Student: The target is a DUF3892 domain-containing protein from Micrococcales, and the site spans strands, a helix and nearby loops.

Its sequence is: MGTKMSIEITHVRYGSTRKTEDEIVRYKWHSNETSESGENDKSSLVAWVEDDGKAYVGSGSGRSQVGVVKPSNAQAYLRTYADGQWNNNLLSLPTF

The starting nanobody is: DVQLVESGGGLVQPGGSLRLSCAASGRTSSINTMGWFRQAPGKEREFIGAISWSGDMTYYALSEYGRFTISRDNSKNTLYLQMNSLRPEDTAVYYCAASTEASKFFRPRFDYWGQGTLVTVSS

Here is the predicted structure of the unmutated complex.
């Protein structure tokens, strides 16, 4: 049985001049449990979150969880939520 | 099977830059991830970073973030390590490694290793 792991997303890269969640194309993260870090394209991180991967923006009790938004006519993308409501905490992160 | 050969090591002054290369040959179609490790005298082997062959995932050790950049040229089956702002504590044998495990979100196990290339940072 493997240890359940989670990540904190720390930086975003936009694929256009629009700074919206659906325009983020790459993410930088670090593990909350180990010293591992990495970068992932949108599609690979979406797949991981859909497969019950736990990702957050921020730390402690004030952090927002990352979920997958699935528009009917567009590529799935990531957005934060808290208390059952979507919010925009990915947009506050520095770029890389 | 899979063979890895590093090159580009040598003597460099503090503050300098160096680019290491690792050429893969043999059953290269089975490689899913390649990466770099180093081992300084008297220390344990240390992970530097890795990149998936598709490029969709990059893995880093936190301590090396910012000075070192990993890249690949899939058409030549070659992995690179660009090292900038070198310091004497970067002196080590640098090893290329490869994994044939299916890609996964966290760093895979590495099963194939090169023989290493020596980097010496000294005035």
């Amino acid at each position: 049985m493997g240890t359940k792991m989670s990540i904190e997303i720390t930086h975003v890269r936009y694929g256009s001049t629009r700074k919206t969640e659906d325009e983020i194309v790459r993410y930088k993260w670090h593990s909350n449990e180990t010293s591992e870090s990495g970068e992932n394209d949108k599609s690979s991180l979406v797949a991981w979150v859909e497969d019950d991967g736990k990702a957050y923006v921020g730390s402690g009790s004030g952090r927002s969880q990352v979920g997958v938004v699935k528009p009917s006519n567009a590529q799935a993308y990531l957005r934060t939520y808290a208390d059952g409501q979507w919010n925009n905490n990915l947009l506050s992160l520095p770029t890389f | 099977d899979v063979q890895l050969v590093e090159s580009g090591g040598g003597l460099v002054q503090p503050g300098g830059s160096l680019r290491l290369s690792c050429a893969a040959s043999g059953r290269t179609s089975s490689i899913n991830t390649m990466g770099w490790f180093r081992q300084a005298p008297g220390k344990e082997r240390e992970f530097i970073g890795a990149i998936s062959w598709s490029g969709d995932m990059t893995y880093y050790a936190l301590s090396e973030y910012g000075r070192f950049t990993i890249s690949r040229d899939n058409s030549k089956n070659t992995l690179y390590l660009q090292m900038n702002s070198l310091r004497p504590e970067d002196t080590a044998v640098y090893y290329c490694a490869a994994s044939t495990e299916a890609s996964k979100f966290f760093r895979p196990r590495f099963d194939y290793w090169g023989q290493g290339t020596l980097v010496t940072v000294s005035s």

How do they meet?

Tutor: Binding effects here are estimated from computed structures, with neither checked by experiment. Numbering runs sequentially along each chain, not by an antibody scheme. The binder's Asp56 and Thr58 in CDR2 and framework Tyr60 pair backbone to backbone with target Asp41, Glu39 and Ser37. In CDR3, Phe105 contacts target Ile7, Trp29, Asn40, Leu45 and Trp48, while Phe106 meets target Met5, Ile7, Trp29 and Trp48. Each mutant is compared with the parent, the best design so far.

Student: What does F105L+F106I do?

Tutor: Predicted affinity decreases. Both binder rings lie against a largely hydrophobic patch, and with smaller aliphatic replacements the nanobody cannot be placed reliably. Hydrophobicity alone may be insufficient here.

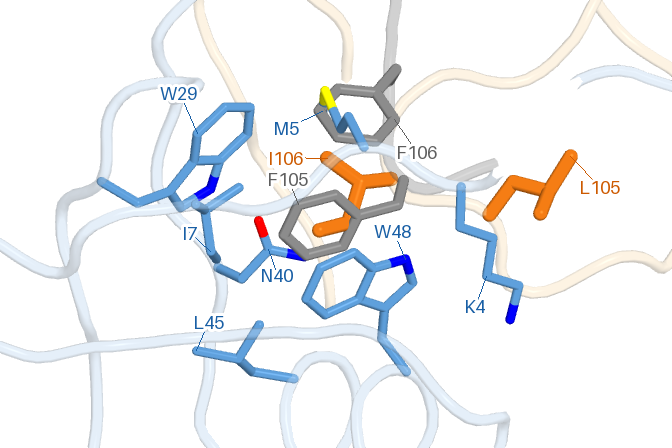
F105L+F106I with target Met5, Ile7, Trp29 and Trp48, showing old side chains in gray, new ones in orange and target residues in blue. Each close-up shows one of several predicted models, with close polar atoms joined by dashes; the text follows the consensus of the predictions, so the two can differ.

Student: And S52T+M57A, in CDR2?

Tutor: The modelled interface improves greatly, and this becomes the parent. Binder position 52 has no steady contact either way. Ala57 grazes target Arg26, Glu39 and Asn40 as methionine does, but no longer reaches Ser44. Binder Tyr60 gains contact with target Gly38, while binder Tyr65 stops resting on target Lys28. Less bulk may let the strands settle together, but neither substitution is isolated.

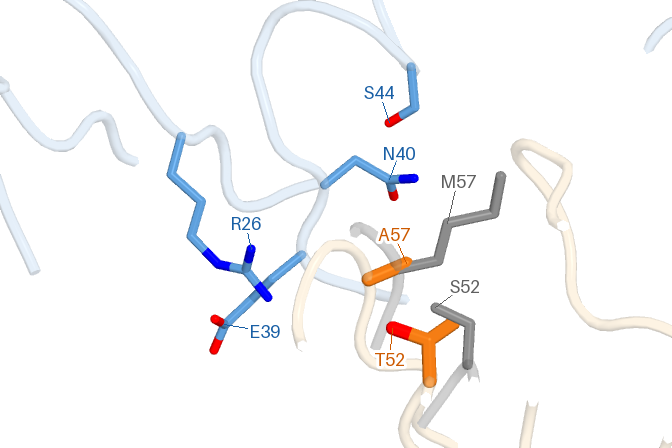
S52T+M57A with target Arg26, Glu39, Asn40 and Ser44.

Student: How does D56L+R107Y fare?

Tutor: It underperforms badly in silico, with no dependable bound arrangement. In the parent, Asp56 makes backbone hydrogen bonds to target Arg26 and Asp41, and CDR3 Arg107 forms a salt bridge with target Glu36. Leucine removes a like charge near Asp41, but any relief seems outweighed, perhaps by losing that bridge.

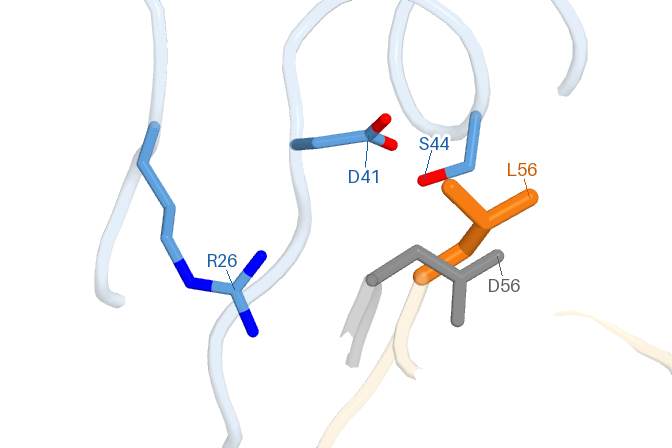
D56L with target Arg26, Asp41 and Ser44.

Student: What about G55E+Y59F?

Tutor: This CDR2 pair is predicted to weaken binding sharply, leaving the docking uncertain. The parent's Gly55 backbone bonds to target Arg26, and its Tyr59 brushes target Trp29, Ser37 and Gly38. Glycine may allow a turn that glutamate strains, though the missing tyrosine hydroxyl could also matter.

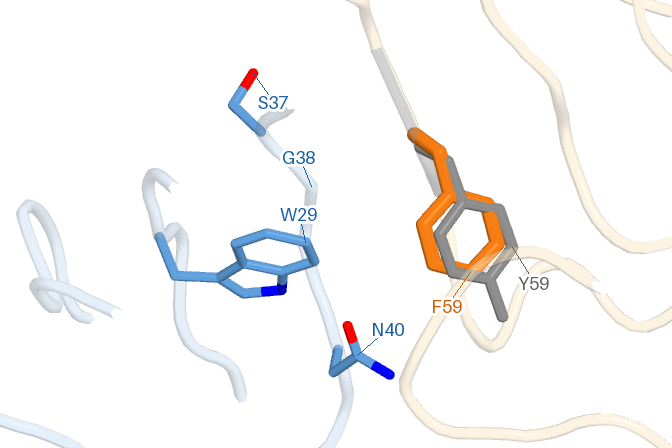
Y59F with target Trp29, Ser37, Gly38 and Asn40.

Student: What happens with F105L+R107G?

Tutor: Predicted affinity decreases steeply, and no trustworthy complex emerges. The binder gives up both a ring against target Trp29 and Trp48 and the charge that pairs with target Glu36. Either loss could be responsible.

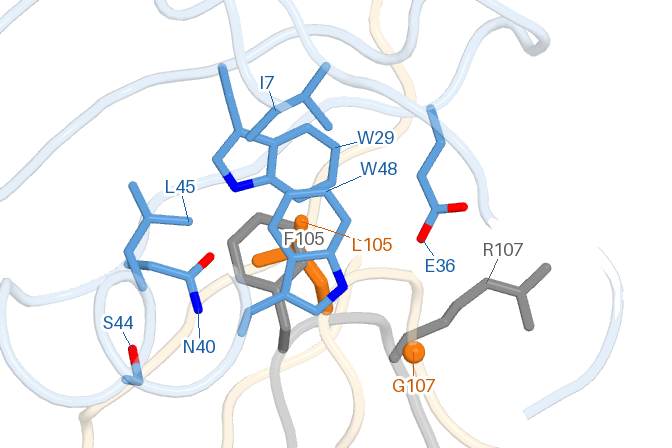
F105L+R107G with target Trp29, Glu36, Leu45 and Trp48.

Student: And T58I by itself?

Tutor: The modelled interface deteriorates markedly. Isoleucine keeps the backbone pairing with target Glu39 and leans against that residue, but lacks threonine's hydrogen bond to target Arg26. Binder Tyr59 gains packing with target Trp29, whereas binder Tyr60 loses it with target Ser37 and Gly38, and binder Phe106 with target Met5. The losses apparently dominate in this parent.

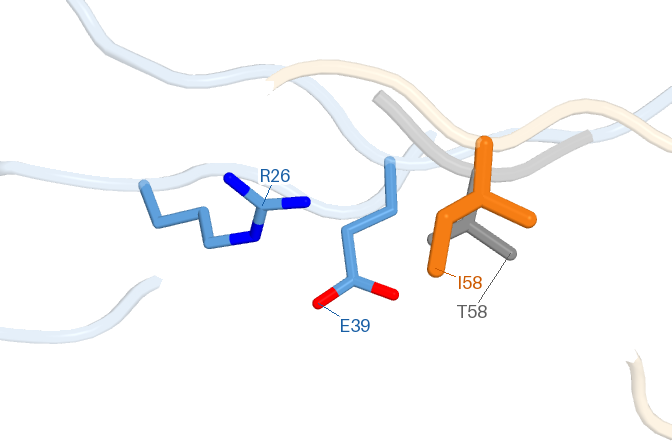
T58I with target Arg26 and Glu39.

Student: How about A57S+F105L?

Tutor: It is predicted to diminish binding greatly, and its placement is unresolved. Binder Ala57 only skims the target, while Phe105 is deeply engaged with the hydrophobic patch. Losing the ring is the likelier cause, although serine's share is unknown.

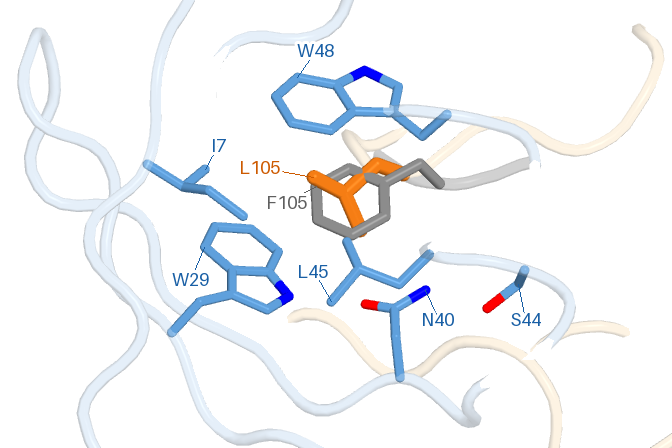
F105L with target Ile7, Trp29, Leu45 and Trp48.

Student: What comes of F105N+F106L?

Tutor: This mutant underperforms severely in silico, without a credible binding mode. A polar amide and a smaller aliphatic group replace the binder's rings, and probably cover the target's Ile7, Trp29 and Trp48 poorly.

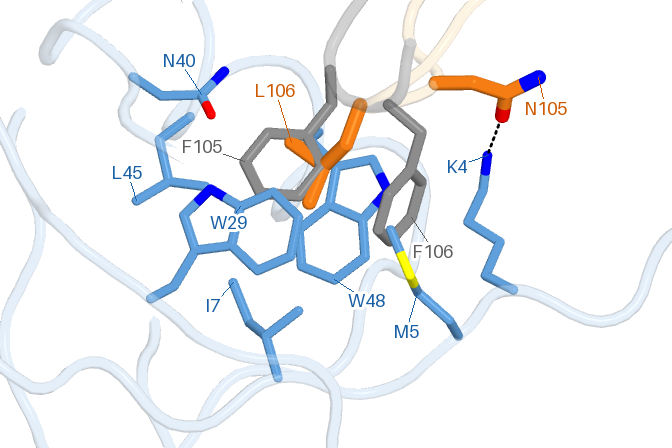
F105N+F106L with target Met5, Ile7, Trp29 and Trp48.

Student: And A57M+T58L?

Tutor: A large decrease in affinity is predicted. The restored methionine presses against target Asn40 and Ser44, and leucine against target Glu39, keeping the backbone pairing. However, the binder's position 58 loses its hydrogen bond to target Arg26, and the extra bulk may hinder a close fit. More contact need not mean a better interface.

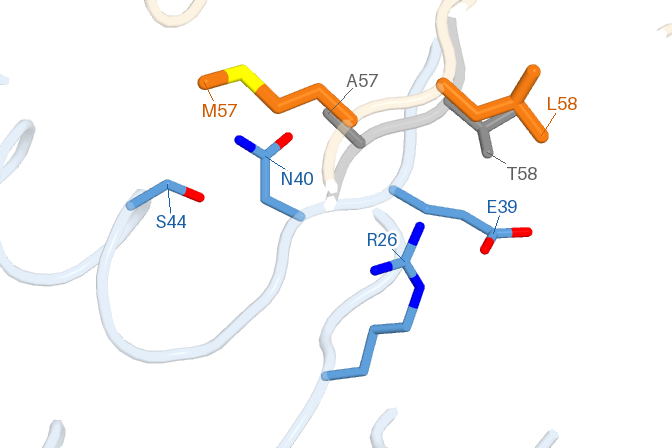
A57M+T58L with target Arg26, Glu39, Asn40 and Ser44.

Student: What does A102R do in CDR3?

Tutor: It is predicted to boost binding, and is carried forward. Neither alanine nor arginine touches the target steadily, so direct contacts don't explain the gain. Elsewhere, the binder's framework Phe47 now meets target Glu36 and its Tyr59 settles on target Trp29, while its Thr58 loses the hydrogen bond to target Arg26. The effect may be indirect.

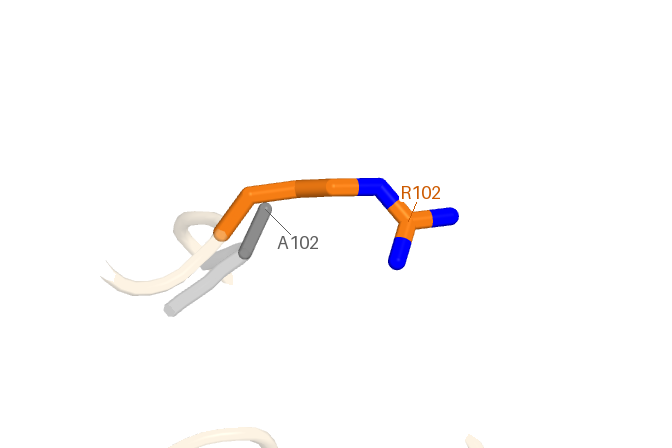
A102R, with no target residue close enough to draw.

Student: How does G55Y compare with that parent?

Tutor: Predicted affinity decreases drastically, and the nanobody has no well-defined position. Binder Gly55 reaches target Arg26 through its backbone, and a bulky ring plausibly crowds or distorts this turn.

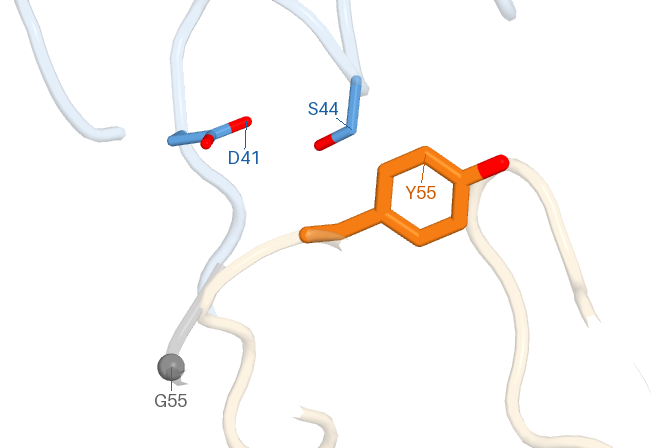
G55Y laid onto the parent's pose, with target Asp41 and Ser44.

Student: And G55A+D56Q?

Tutor: The modelled interface deteriorates greatly. The backbone bonds to target Arg26 and Asp41 survive, and glutamine rests against Asp41 without aspartate's charge repulsion. These contacts don't account for the result; perhaps even a methyl group at binder position 55 strains the turn.

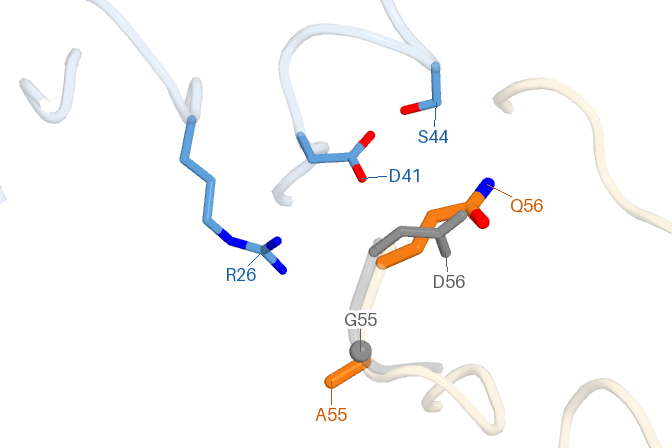
G55A+D56Q with target Arg26, Asp41 and Ser44.

Student: What about F105Y+R107T?

Tutor: It is predicted to weaken binding substantially, with no reliable fit. Tyrosine keeps the ring but adds a hydroxyl where phenylalanine faces mostly nonpolar target residues, and threonine cannot form the salt bridge with target Glu36. The two effects cannot be separated.

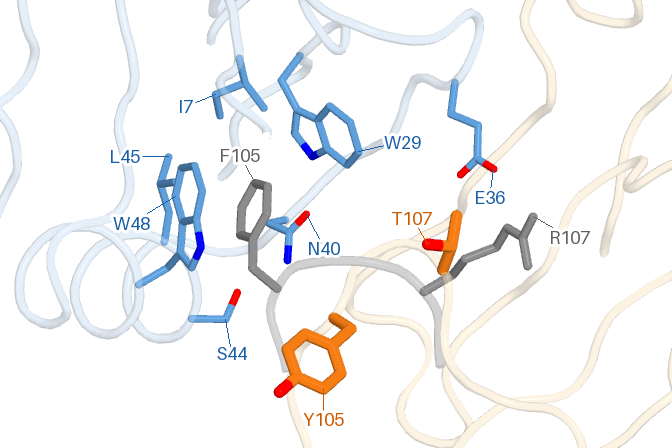
F105Y+R107T laid onto the parent's pose, with target Trp29, Glu36 and Trp48.

Student: How does T58I+S103P turn out?

Tutor: It outperforms the parent in silico and replaces it. Binder Ile58 keeps the backbone pairing with target Glu39 and adds packing there. CDR3 position 103 makes no steady contact before or after, and binder Asp56 no longer holds its charge close to target Asp41. Unlike the earlier T58I mutant, this one has no bond from Thr58 to target Arg26 left to lose, which may explain the reversal. Proline may also stiffen the loop.

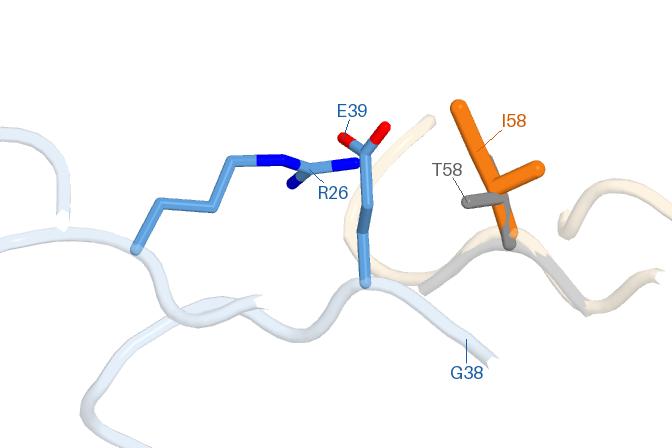
T58I with target Arg26, Gly38 and Glu39.

Student: And D56Y+Y59E?

Tutor: Predicted affinity decreases by a wide margin, and the bound geometry is uncertain. Binder Asp56 pairs with and lies against target Asp41, where tyrosine may be too large. Glutamate is also probably a poor substitute for binder Tyr59 against target Trp29.

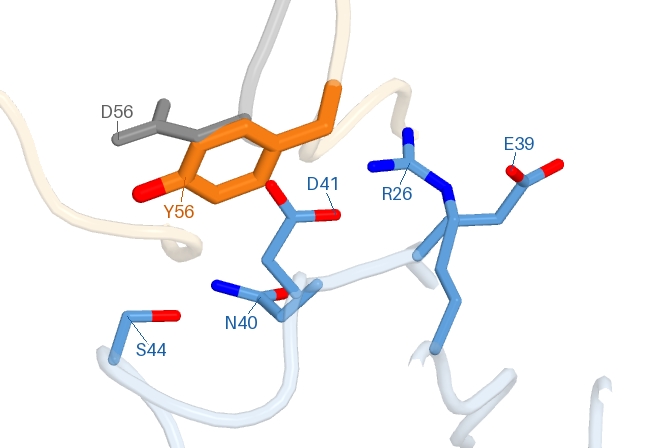
D56Y laid onto the parent's pose, with target Arg26, Asp41 and Ser44.

Student: What does F106Q do?

Tutor: This single substitution is predicted to diminish binding severely, leaving no convincing complex. The binder's ring covers target Met5, Ile7, Trp29 and Trp48, a nonpolar surface that a flexible, polar glutamine presumably cannot match.

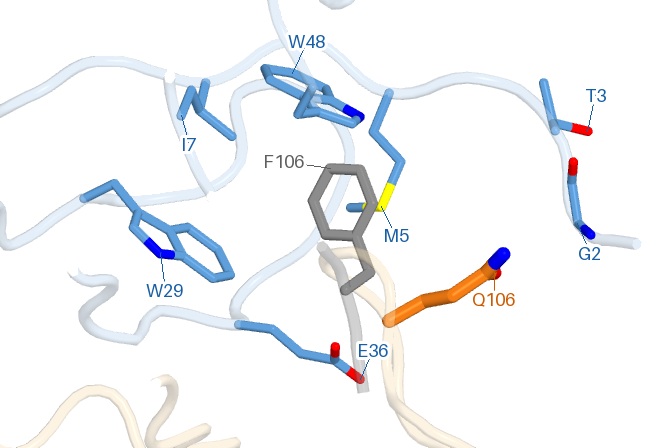
F106Q with target Met5, Ile7, Trp29 and Trp48.

Student: How about N32H+P103S?

Tutor: It underperforms in silico. Neither binder position, 32 in CDR1 or 103 in CDR3, contacts the target steadily before or after, but the like charges of binder Asp56 and target Asp41 draw close again. That fits an indirect benefit from proline, though histidine could contribute to the decline.

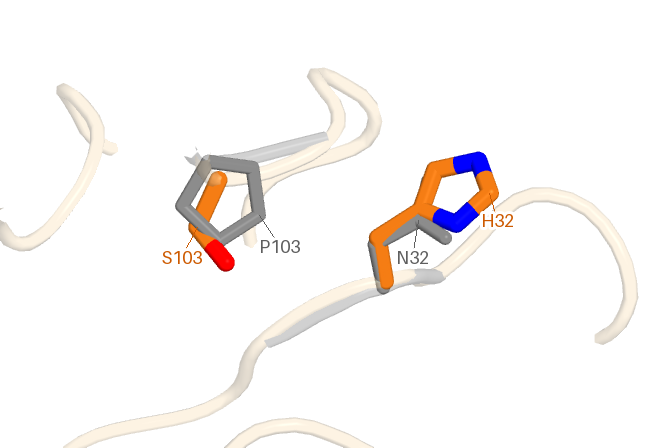
N32H+P103S, with no target residue near enough to show.

Student: And I58Q+Y59M?

Tutor: The modelled interface deteriorates sharply. Glutamine retains the backbone pairing with target Glu39 but loses isoleucine's packing. Methionine gives up tyrosine's contact with target Trp29 and merely grazes Ser37 and Gly38. Binder Phe47 and Arg107 also stop packing against target Glu36, suggesting a wider loosening.

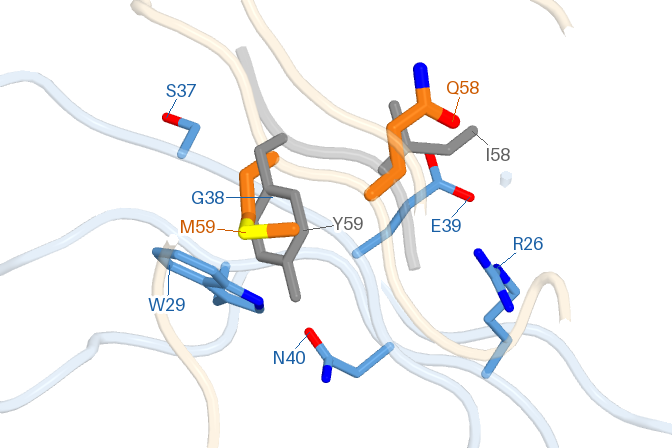
I58Q+Y59M with target Trp29, Ser37, Gly38 and Glu39.

Student: Which design comes out best overall?

Tutor: The one carrying S52T+M57A+T58I+A102R+S103P, which far outperforms the starting nanobody in silico and has a confidently predicted interface.

Its sequence is: DVQLVESGGGLVQPGGSLRLSCAASGRTSSINTMGWFRQAPGKEREFIGAITWSGDAIYYALSEYGRFTISRDNSKNTLYLQMNSLRPEDTAVYYCAASTERPKFFRPRFDYWGQGTLVTVSS

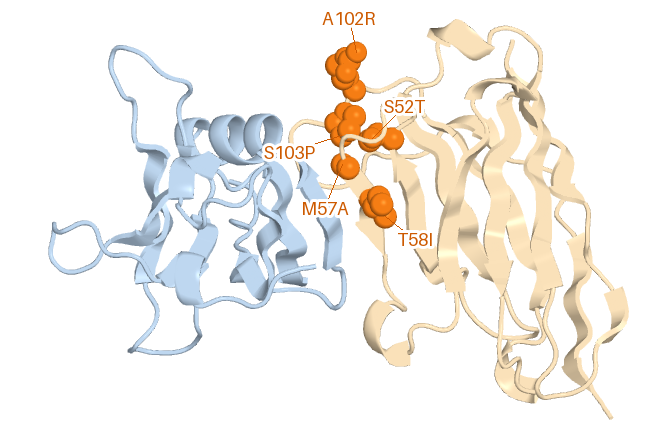
The whole final complex, with the target in pale blue, the binder in pale orange and side chains that differ from the start as orange spheres.

Student: So what does this target want from a binder?

Tutor: The predictions favor phenylalanines at binder positions 105 and 106, over the target patch around Ile7, Trp29 and Trp48. Positive side chains flank them, with Lys104 and Arg107 forming salt bridges to target Asp51 and Glu36.

They also favor backbone pairing from binder Asp56, Ile58 and Tyr60 to target Asp41, Glu39 and Ser37, with glycine at binder position 55, a small residue at 57 and tyrosine at 59 against target Trp29. Binder position 58 depends on context: threonine is preferred while it bonds to target Arg26, and isoleucine succeeds alongside binder Arg102 and Pro103, which make no steady contact themselves.

The modelled results argue against smaller or polar replacements for the phenylalanines and against bulk at position 55. Replacing binder Asp56, Tyr59 or Arg107 also looks risky, though each changes only together with another substitution.